# Tuning a helical minibinder against a Mycena ricin B lectin domain-containing protein

Target sequence, possibly one domain of the full protein: MFSKIFTLGLAALTFVSAAPATGFQSPMGISCNVHVQSVGASAASYSLDAGRYRILDVSTNSWLRGYTPDVPLYVSLTREFPGPFAEWDVKPAKEGAFTIRNVGLDSSVYVGNDKTILVGPKQDPVPFAIEAAGDDTFVVKSVNADLVWTLKTPGRVRSEVQLSPEQGKEAQRWKFIKLDDN

Starting binder, 70 residues: SLTLTEIEYRKSKSILSSLMPDLKRAKAAVKAAGDGPEARRAVKALDAAKNSVVELKLISQEIKQDQEEQ

Predicted starting complex, target first:
């Protein structure tokens, strides 16, 4: 059996999906693994590059904004004119994580006591893992809990972002649209 | 006492007010700049300031719309 394949821990080296040459022994022909090699090299290879971005929630296809400290970040159904309060600097942090800064507020993202996502100059930036989730989308995860950025009320004109367990929802998927340097 | 949404609206208007001097200074910097790279930088700064003001006005309107939906 191929349990040994996962023991290589060399996810950094190989990939396969389905490395087609090594057939799969499951009777159904499906395998959740591994294969695949496309496990990228550095986190940057299959995770996000550092840079400046617009961030959109997939469920609403609408912008993440923040305009003042102590008010949770929210996704806005007002798609016209994303400006500096919908611009985000993503910077590398330790262990392949990232910190995220709102350009308009010049303040970094942190996690509030009720698990809402906030910005604030008084708080040390909180690192997040930003992991590819297919179709050019990402999941933004807490580094110290199994919780992801989740849009709380996708149908509202403003919907706050909070940490919740991942459930594969579009409200937990994000697109990062890279901007030119400014 | 004010609702949470009304507090947010007031905060958005306060922030908008605090941006107006920055916009005024950016406009003055463009007028004072000559031609060349310094002028280009001043124009970029003015555009950023204008965009912040426009976006915050939209945010304020959005907060009012949200208040009506709650």
């Amino acid at each position: 059996m191929f349990s040994k394949i996962f023991t290589l821990g060399l996810a950094a080296l190989t990939f396969v999906s389905a490395a087609p040459a090594t057939g799969f022994q499951s009777p159904m022909g499906i395998s959740c693994n591994v294969h695949v090699q496309s496990v990228g090299a550095s986190a940057a290879s299959y995770s996000l590059d550092a840079g400046r971005y617009r961030i959109l929630d997939v469920s609403t296809n609408s912008w993440l904004r923040g305009y003042t400290p102590d008010v949770p970040l929210y996704v806005s159904l007002t798609r016209e004119f994303p400006g500096p309060f919908a611009e985000w600097d993503v910077k590398p942090a330790k262990e392949g994580a990232f910190t995220i800064r709102n350009v308009g507020l010049d303040s970094s993202v942190y996690v509030g006591n009720d698990k809402t996502i906030l910005v604030g100059p008084k708080q040390d930036p909180v690192p997040f893992a930003i992991e590819a989730a297919g179709d050019d989308t990402f999941v933004v995860k807490s580094v110290n809990a199994d919780l992801v950025w989740t849009l709380k009320t996708p149908g509202r004109v403003r919907s706050e972002v909070q940490l919740s367990p991942e459930q594969g929802k579009e409200a937990q998927r994000w697109k990062f649209i890279k901007l030119d340097d400014n | 006492s004010l609702t949470l949404t009304e507090i947010e609206y007031r905060k958005s208007k306060s922030i908008l007010s605090s941006l107006m001097p920055d916009l005024k200074r950016a406009k003055a910097a463009v007028k004072a700049a000559g031609d060349g790279p310094e002028a280009r930088r001043a124009v970029k700064a003015l555009d950023a300031a204008k965009n912040s003001v426009v976006e915050l006005k939209l945010i304020s309107q959005e907060i009012k719309q949200d208040q009506e939906e709650q």

The site was mostly loops, with a few strand residues. The target offered aromatic surfaces at Y67, F81 and F85, hydroxyls at S76 and T78, and positive charges at R65, R156 and R158. The binder laid helix 2 across these, while helix 1 met the target around Y67, T68 and F85.

All structures and outcomes here were computed; no binder was made or measured.

## Round 1: E55M+I63E+Q65N

This variant showed a large loss of predicted affinity, leaving the starting design as the running best. It could not be placed reliably on the target. Binder E55 had paired with target R65 and hydrogen-bonded to the backbone of G83, F85 and A86, a network methionine cannot reproduce. I63E also put a charge where isoleucine had lain against target Y67, so either swap may have hurt.

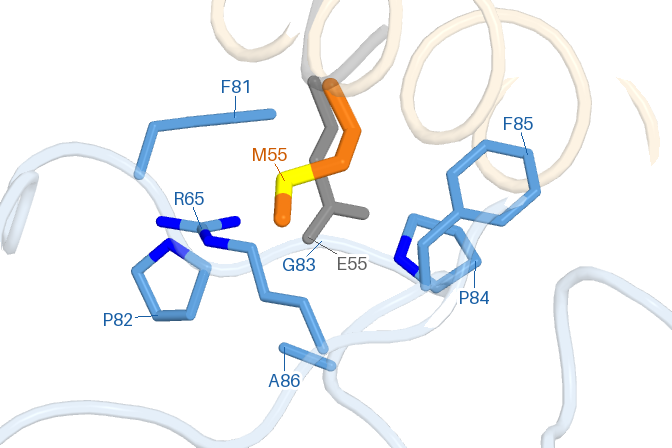
E55M overlaid on the earlier pose near target R65, G83 and F85, with the old side chain gray, the new orange and target residues blue. These views use one predicted model apiece and draw its polar contacts as dashes; only those that persist from model to model count as bonds in the text.

## Round 2: A48V

Grafting A48V onto the running best improved its modelled grip, and the swap was kept. Alanine and valine alike only grazed target P84 from helix 2. Elsewhere, binder E62 gained a hydrogen bond to the target's T78 backbone and lost one to Y74. The contacts did not clearly explain the gain.

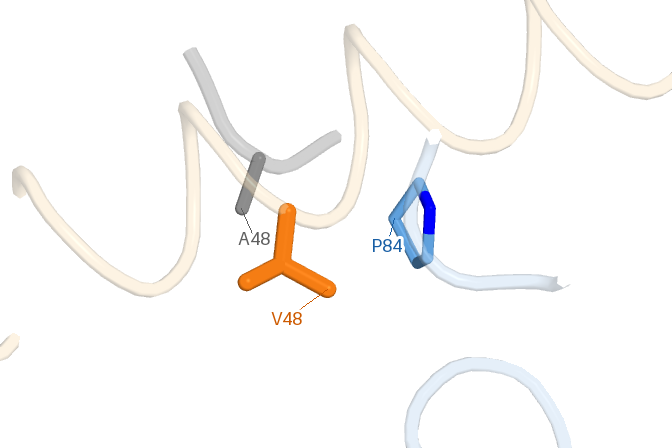
A48V beside target P84.

## Round 3: K11A+M20K+E69M

This variant was predicted to perform worse than the running best and was dropped. Binder K11, on helix 1, had rested on target T68 and formed a salt bridge with target D70; alanine scarcely reached T68. That loss plausibly outweighed the new packing of binder M69 against target V157. Position 20 made no lasting contact either way.

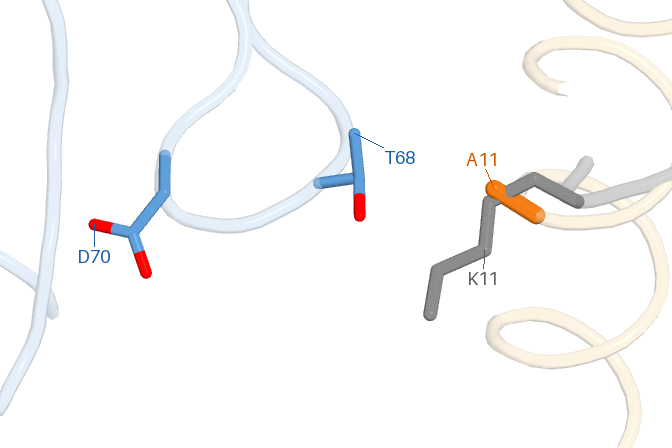
K11A near target T68 and D70.

## Round 4: S52E+L58E+Q65E

These swaps yielded a binder expected to grip far less firmly, with no dependable pose, and were discarded. Binder S52 had touched target F85, and binder L58 had leaned on target E80 and F81. Carboxylates are costly to dehydrate against aromatic rings, and the one at 58 may also have been repelled by E80.

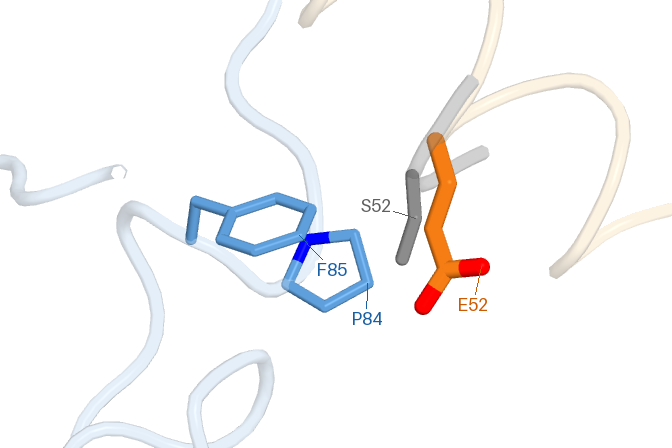
S52E near target P84 and F85.

## Round 5: E55I+I59W+Q70Y

Predicted affinity fell steeply with this trio, so the running best stood. No trustworthy pose emerged. Isoleucine could not supply the polar bonds of binder E55, and tryptophan may have been too bulky where binder I59 had fitted among target R65, Y67 and F85. The binder's terminal Q70 had only brushed target R156.

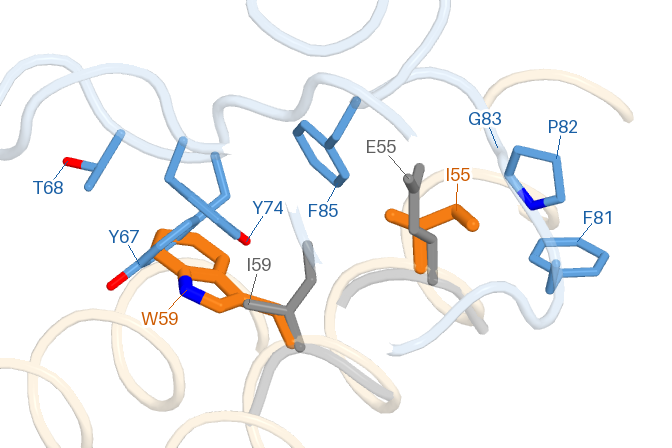
E55I+I59W overlaid on the earlier pose, with target Y67, F81 and F85.

## Round 6: L56M+Q61R+Q65L

Adding these swaps tightened the computed grip, and all three were carried forward alongside A48V. Binder position 56 had contacted target Y67 as leucine; the more flexible methionine settled against target F85. Binder L65 packed against target V157, where glutamine had made no stable contact, while position 61 stayed uninvolved. Better hydrophobic packing was a likely reason, though no swap could be credited alone.

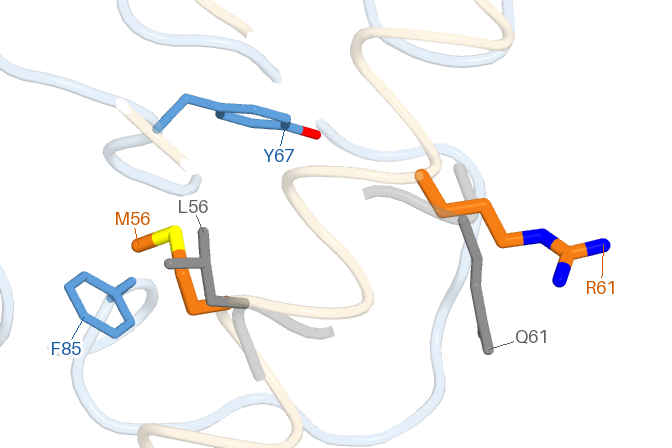
L56M+Q61R, with target Y67 and F85.

## Round 7: L19H+R40T+M56S

Against the target, this variant was predicted to do worse than the running best, and it was set aside. Binder L19 and M56 had both covered target F85, one from each helix; polar histidine and small serine only skimmed it. Position 40 lay outside the interface, so poorer burial of the ring was the likelier cost.

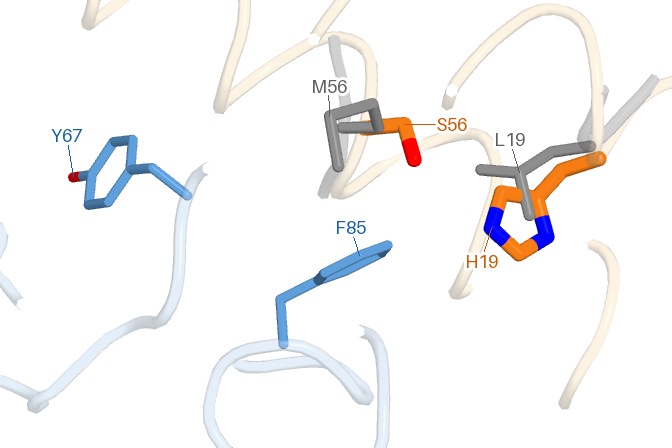
L19H+M56S near target Y67 and F85.

## Round 8: E69M

E69M alone gave a binder modelled to hold less firmly, so glutamate stayed. In the running best, binder E69 now formed a salt bridge with target R156, hydrogen-bonded to the V157 backbone and packed against that valine. Methionine kept only a glancing touch on V157, suggesting that the polar bonds helped secure the end of helix 2.

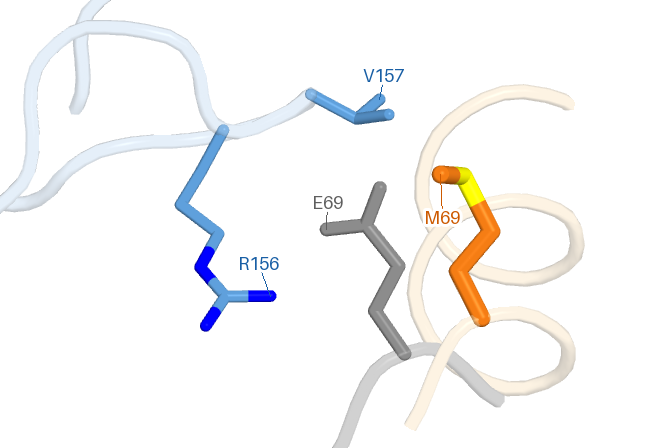
E69M beside target R156 and V157.

## Round 9: M56F

M56F left predicted affinity about level, and methionine was retained. Phenylalanine kept the contact with target F85 and added target Y67, while binder E69 lost its backbone hydrogen bond to target V157. Position 56 apparently accepted either large hydrophobic side chain.

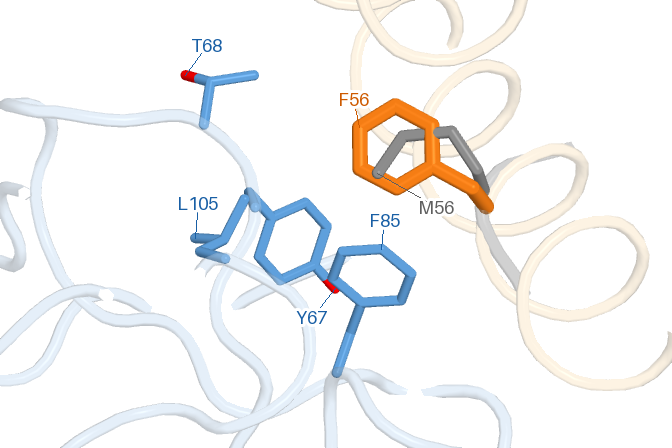
M56F with target Y67, F85 and L105.

## Round 10: I7K

Grafting I7K onto the running best left its expected grip essentially unchanged, and the swap was not adopted. Neither side chain engaged the target steadily from this spot on helix 1, which probably explained why a charge was tolerated.

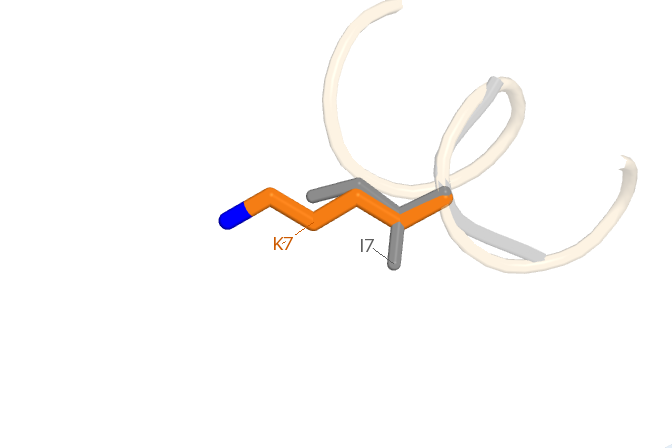
I7K, with no target residue near enough to draw.

## Round 11: K13L+S52E+M56L

This variant performed far worse than the running best in the prediction and was rejected. Binder S52 had only grazed target P84 and F85; glutamate pressed against F85 and formed a salt bridge with target R65. Position 56 traded target F85 for Y67, and position 13 remained out of contact. The whole binder shifted, and its V54 left target F81. The new salt bridge may have come at the expense of the overall fit.

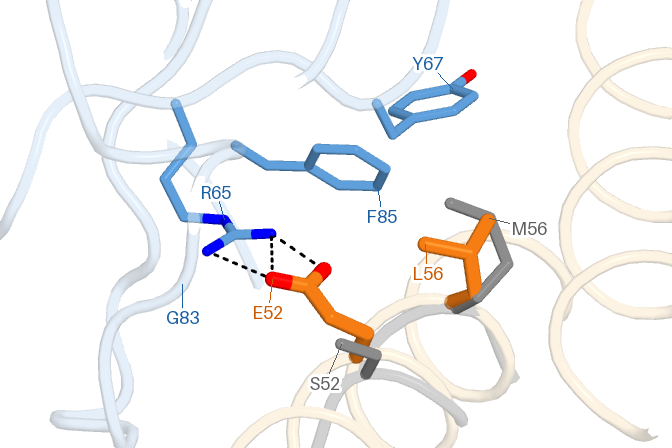
S52E+M56L near target R65, Y67 and F85, with the old binder overlaid on the new pose.

## Round 12: N51I+E55W+E69V

These swaps produced a binder predicted to grip far more weakly, with an uncertain pose, and none was kept. Binder N51 had been marginal to the interface, but E55 and E69 had each tied down a target arginine and nearby backbone. Their hydrophobic replacements presumably released both anchors.

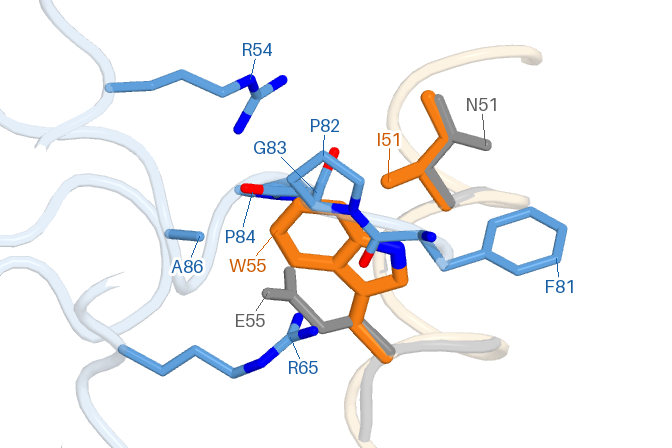
N51I+E55W overlaid on the earlier pose, near target R65, F81 and P84.

## Round 13: V54Y+E62W+I63E

The result was a large drop in computed affinity, with no reliable pose and no change to the running best. Binder E62 had hydrogen-bonded to target Y67, S76 and T78, a hydroxyl cluster that tryptophan would probably crowd. I63E again put a charge at a contact with Y67, and V54Y added bulk where valine had met target F81.

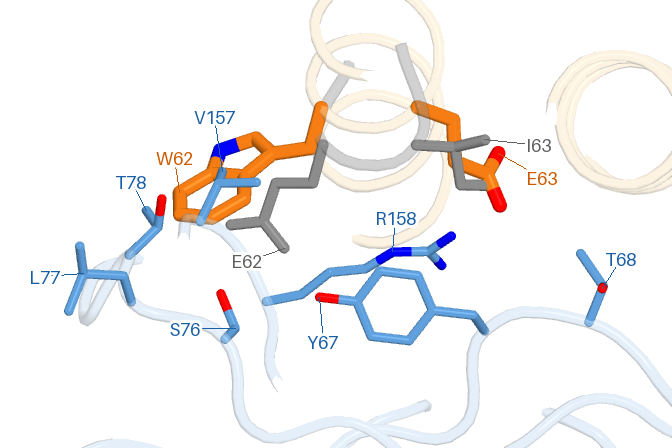
E62W+I63E overlaid on the earlier pose, with target Y67, S76 and T78.

## Round 14: L58F+E62K+D66N

Introducing this set greatly loosened the predicted grip, and it was abandoned. The binder found no convincing placement. Lysine could not accept hydrogen bonds as binder E62 had, and asparagine lacked the charge that had paired binder D66 with target R156 and R158. L58F enlarged a side chain resting on target T78, which may have added to the cost.

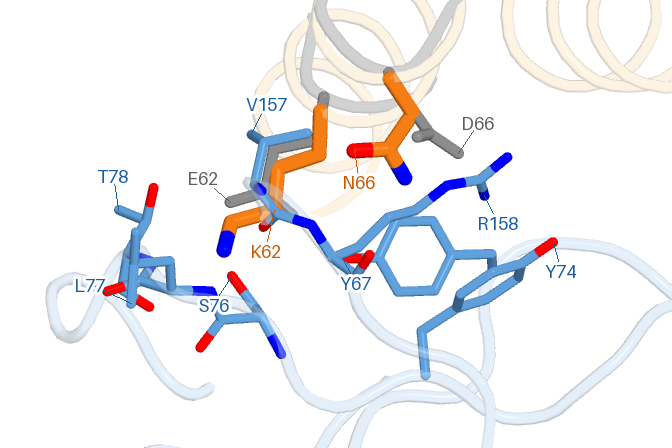
E62K+D66N overlaid on the earlier pose, near target S76, T78 and R158.

## Round 15: K11H+I59L+E62S

This variant was predicted to fare far worse than the running best and was not kept. Its pose was doubtful. Serine was probably too short to span the target hydroxyls that binder E62 had reached. The other swaps may have disturbed binder K11's bond to the target P69 backbone and binder I59's fit against target Y67 and F85.

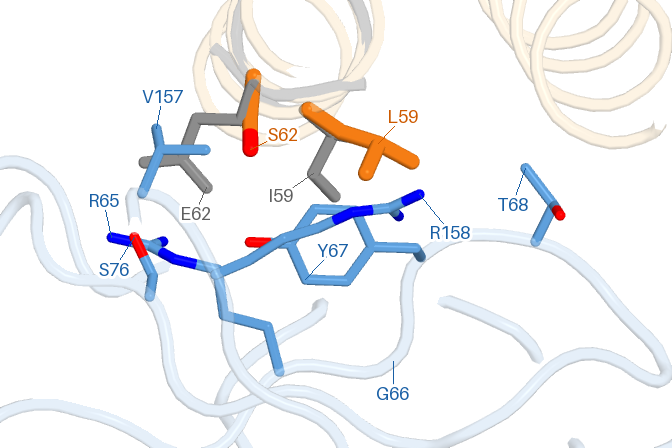
I59L+E62S overlaid on the earlier pose, with target R65, Y67 and S76.

## The final design and what the target wants

The overall best was the round 6 design, A48V+L56M+Q61R+Q65L. It was predicted to bind far better than the start, with a confidently modelled interface.

Final sequence: SLTLTEIEYRKSKSILSSLMPDLKRAKAAVKAAGDGPEARRAVKALDVAKNSVVEMKLISREIKLDQEEQ

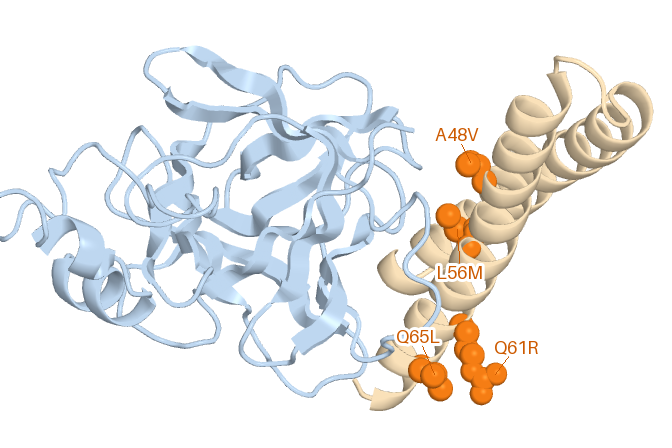
The final complex, with the target pale blue, the binder pale orange and side chains changed from the start as orange spheres.

The predictions favored acidic anchors along binder helix 2: E55 for target R65 and the adjacent loop backbone, E62 for the target's Y67, S76 and T78 hydroxyls, D66 for target R156 and R158, and E69 for R156 and the V157 backbone. Every variant replacing E55 or E62 did far worse, although E69 was the only anchor swapped alone.

Around these, they favored hydrophobic side chains: binder L19 and methionine or phenylalanine at 56 against target F85, binder I59 and I63 against target Y67, and binder L65 against target V157. Valine beat alanine at binder position 48 for unclear reasons. On evidence mostly from combined swaps, the predictions argued against removing the acidic anchors or binder K11, making the cover over target F85 polar, and adding glutamate at binder positions 52, 58 or 63.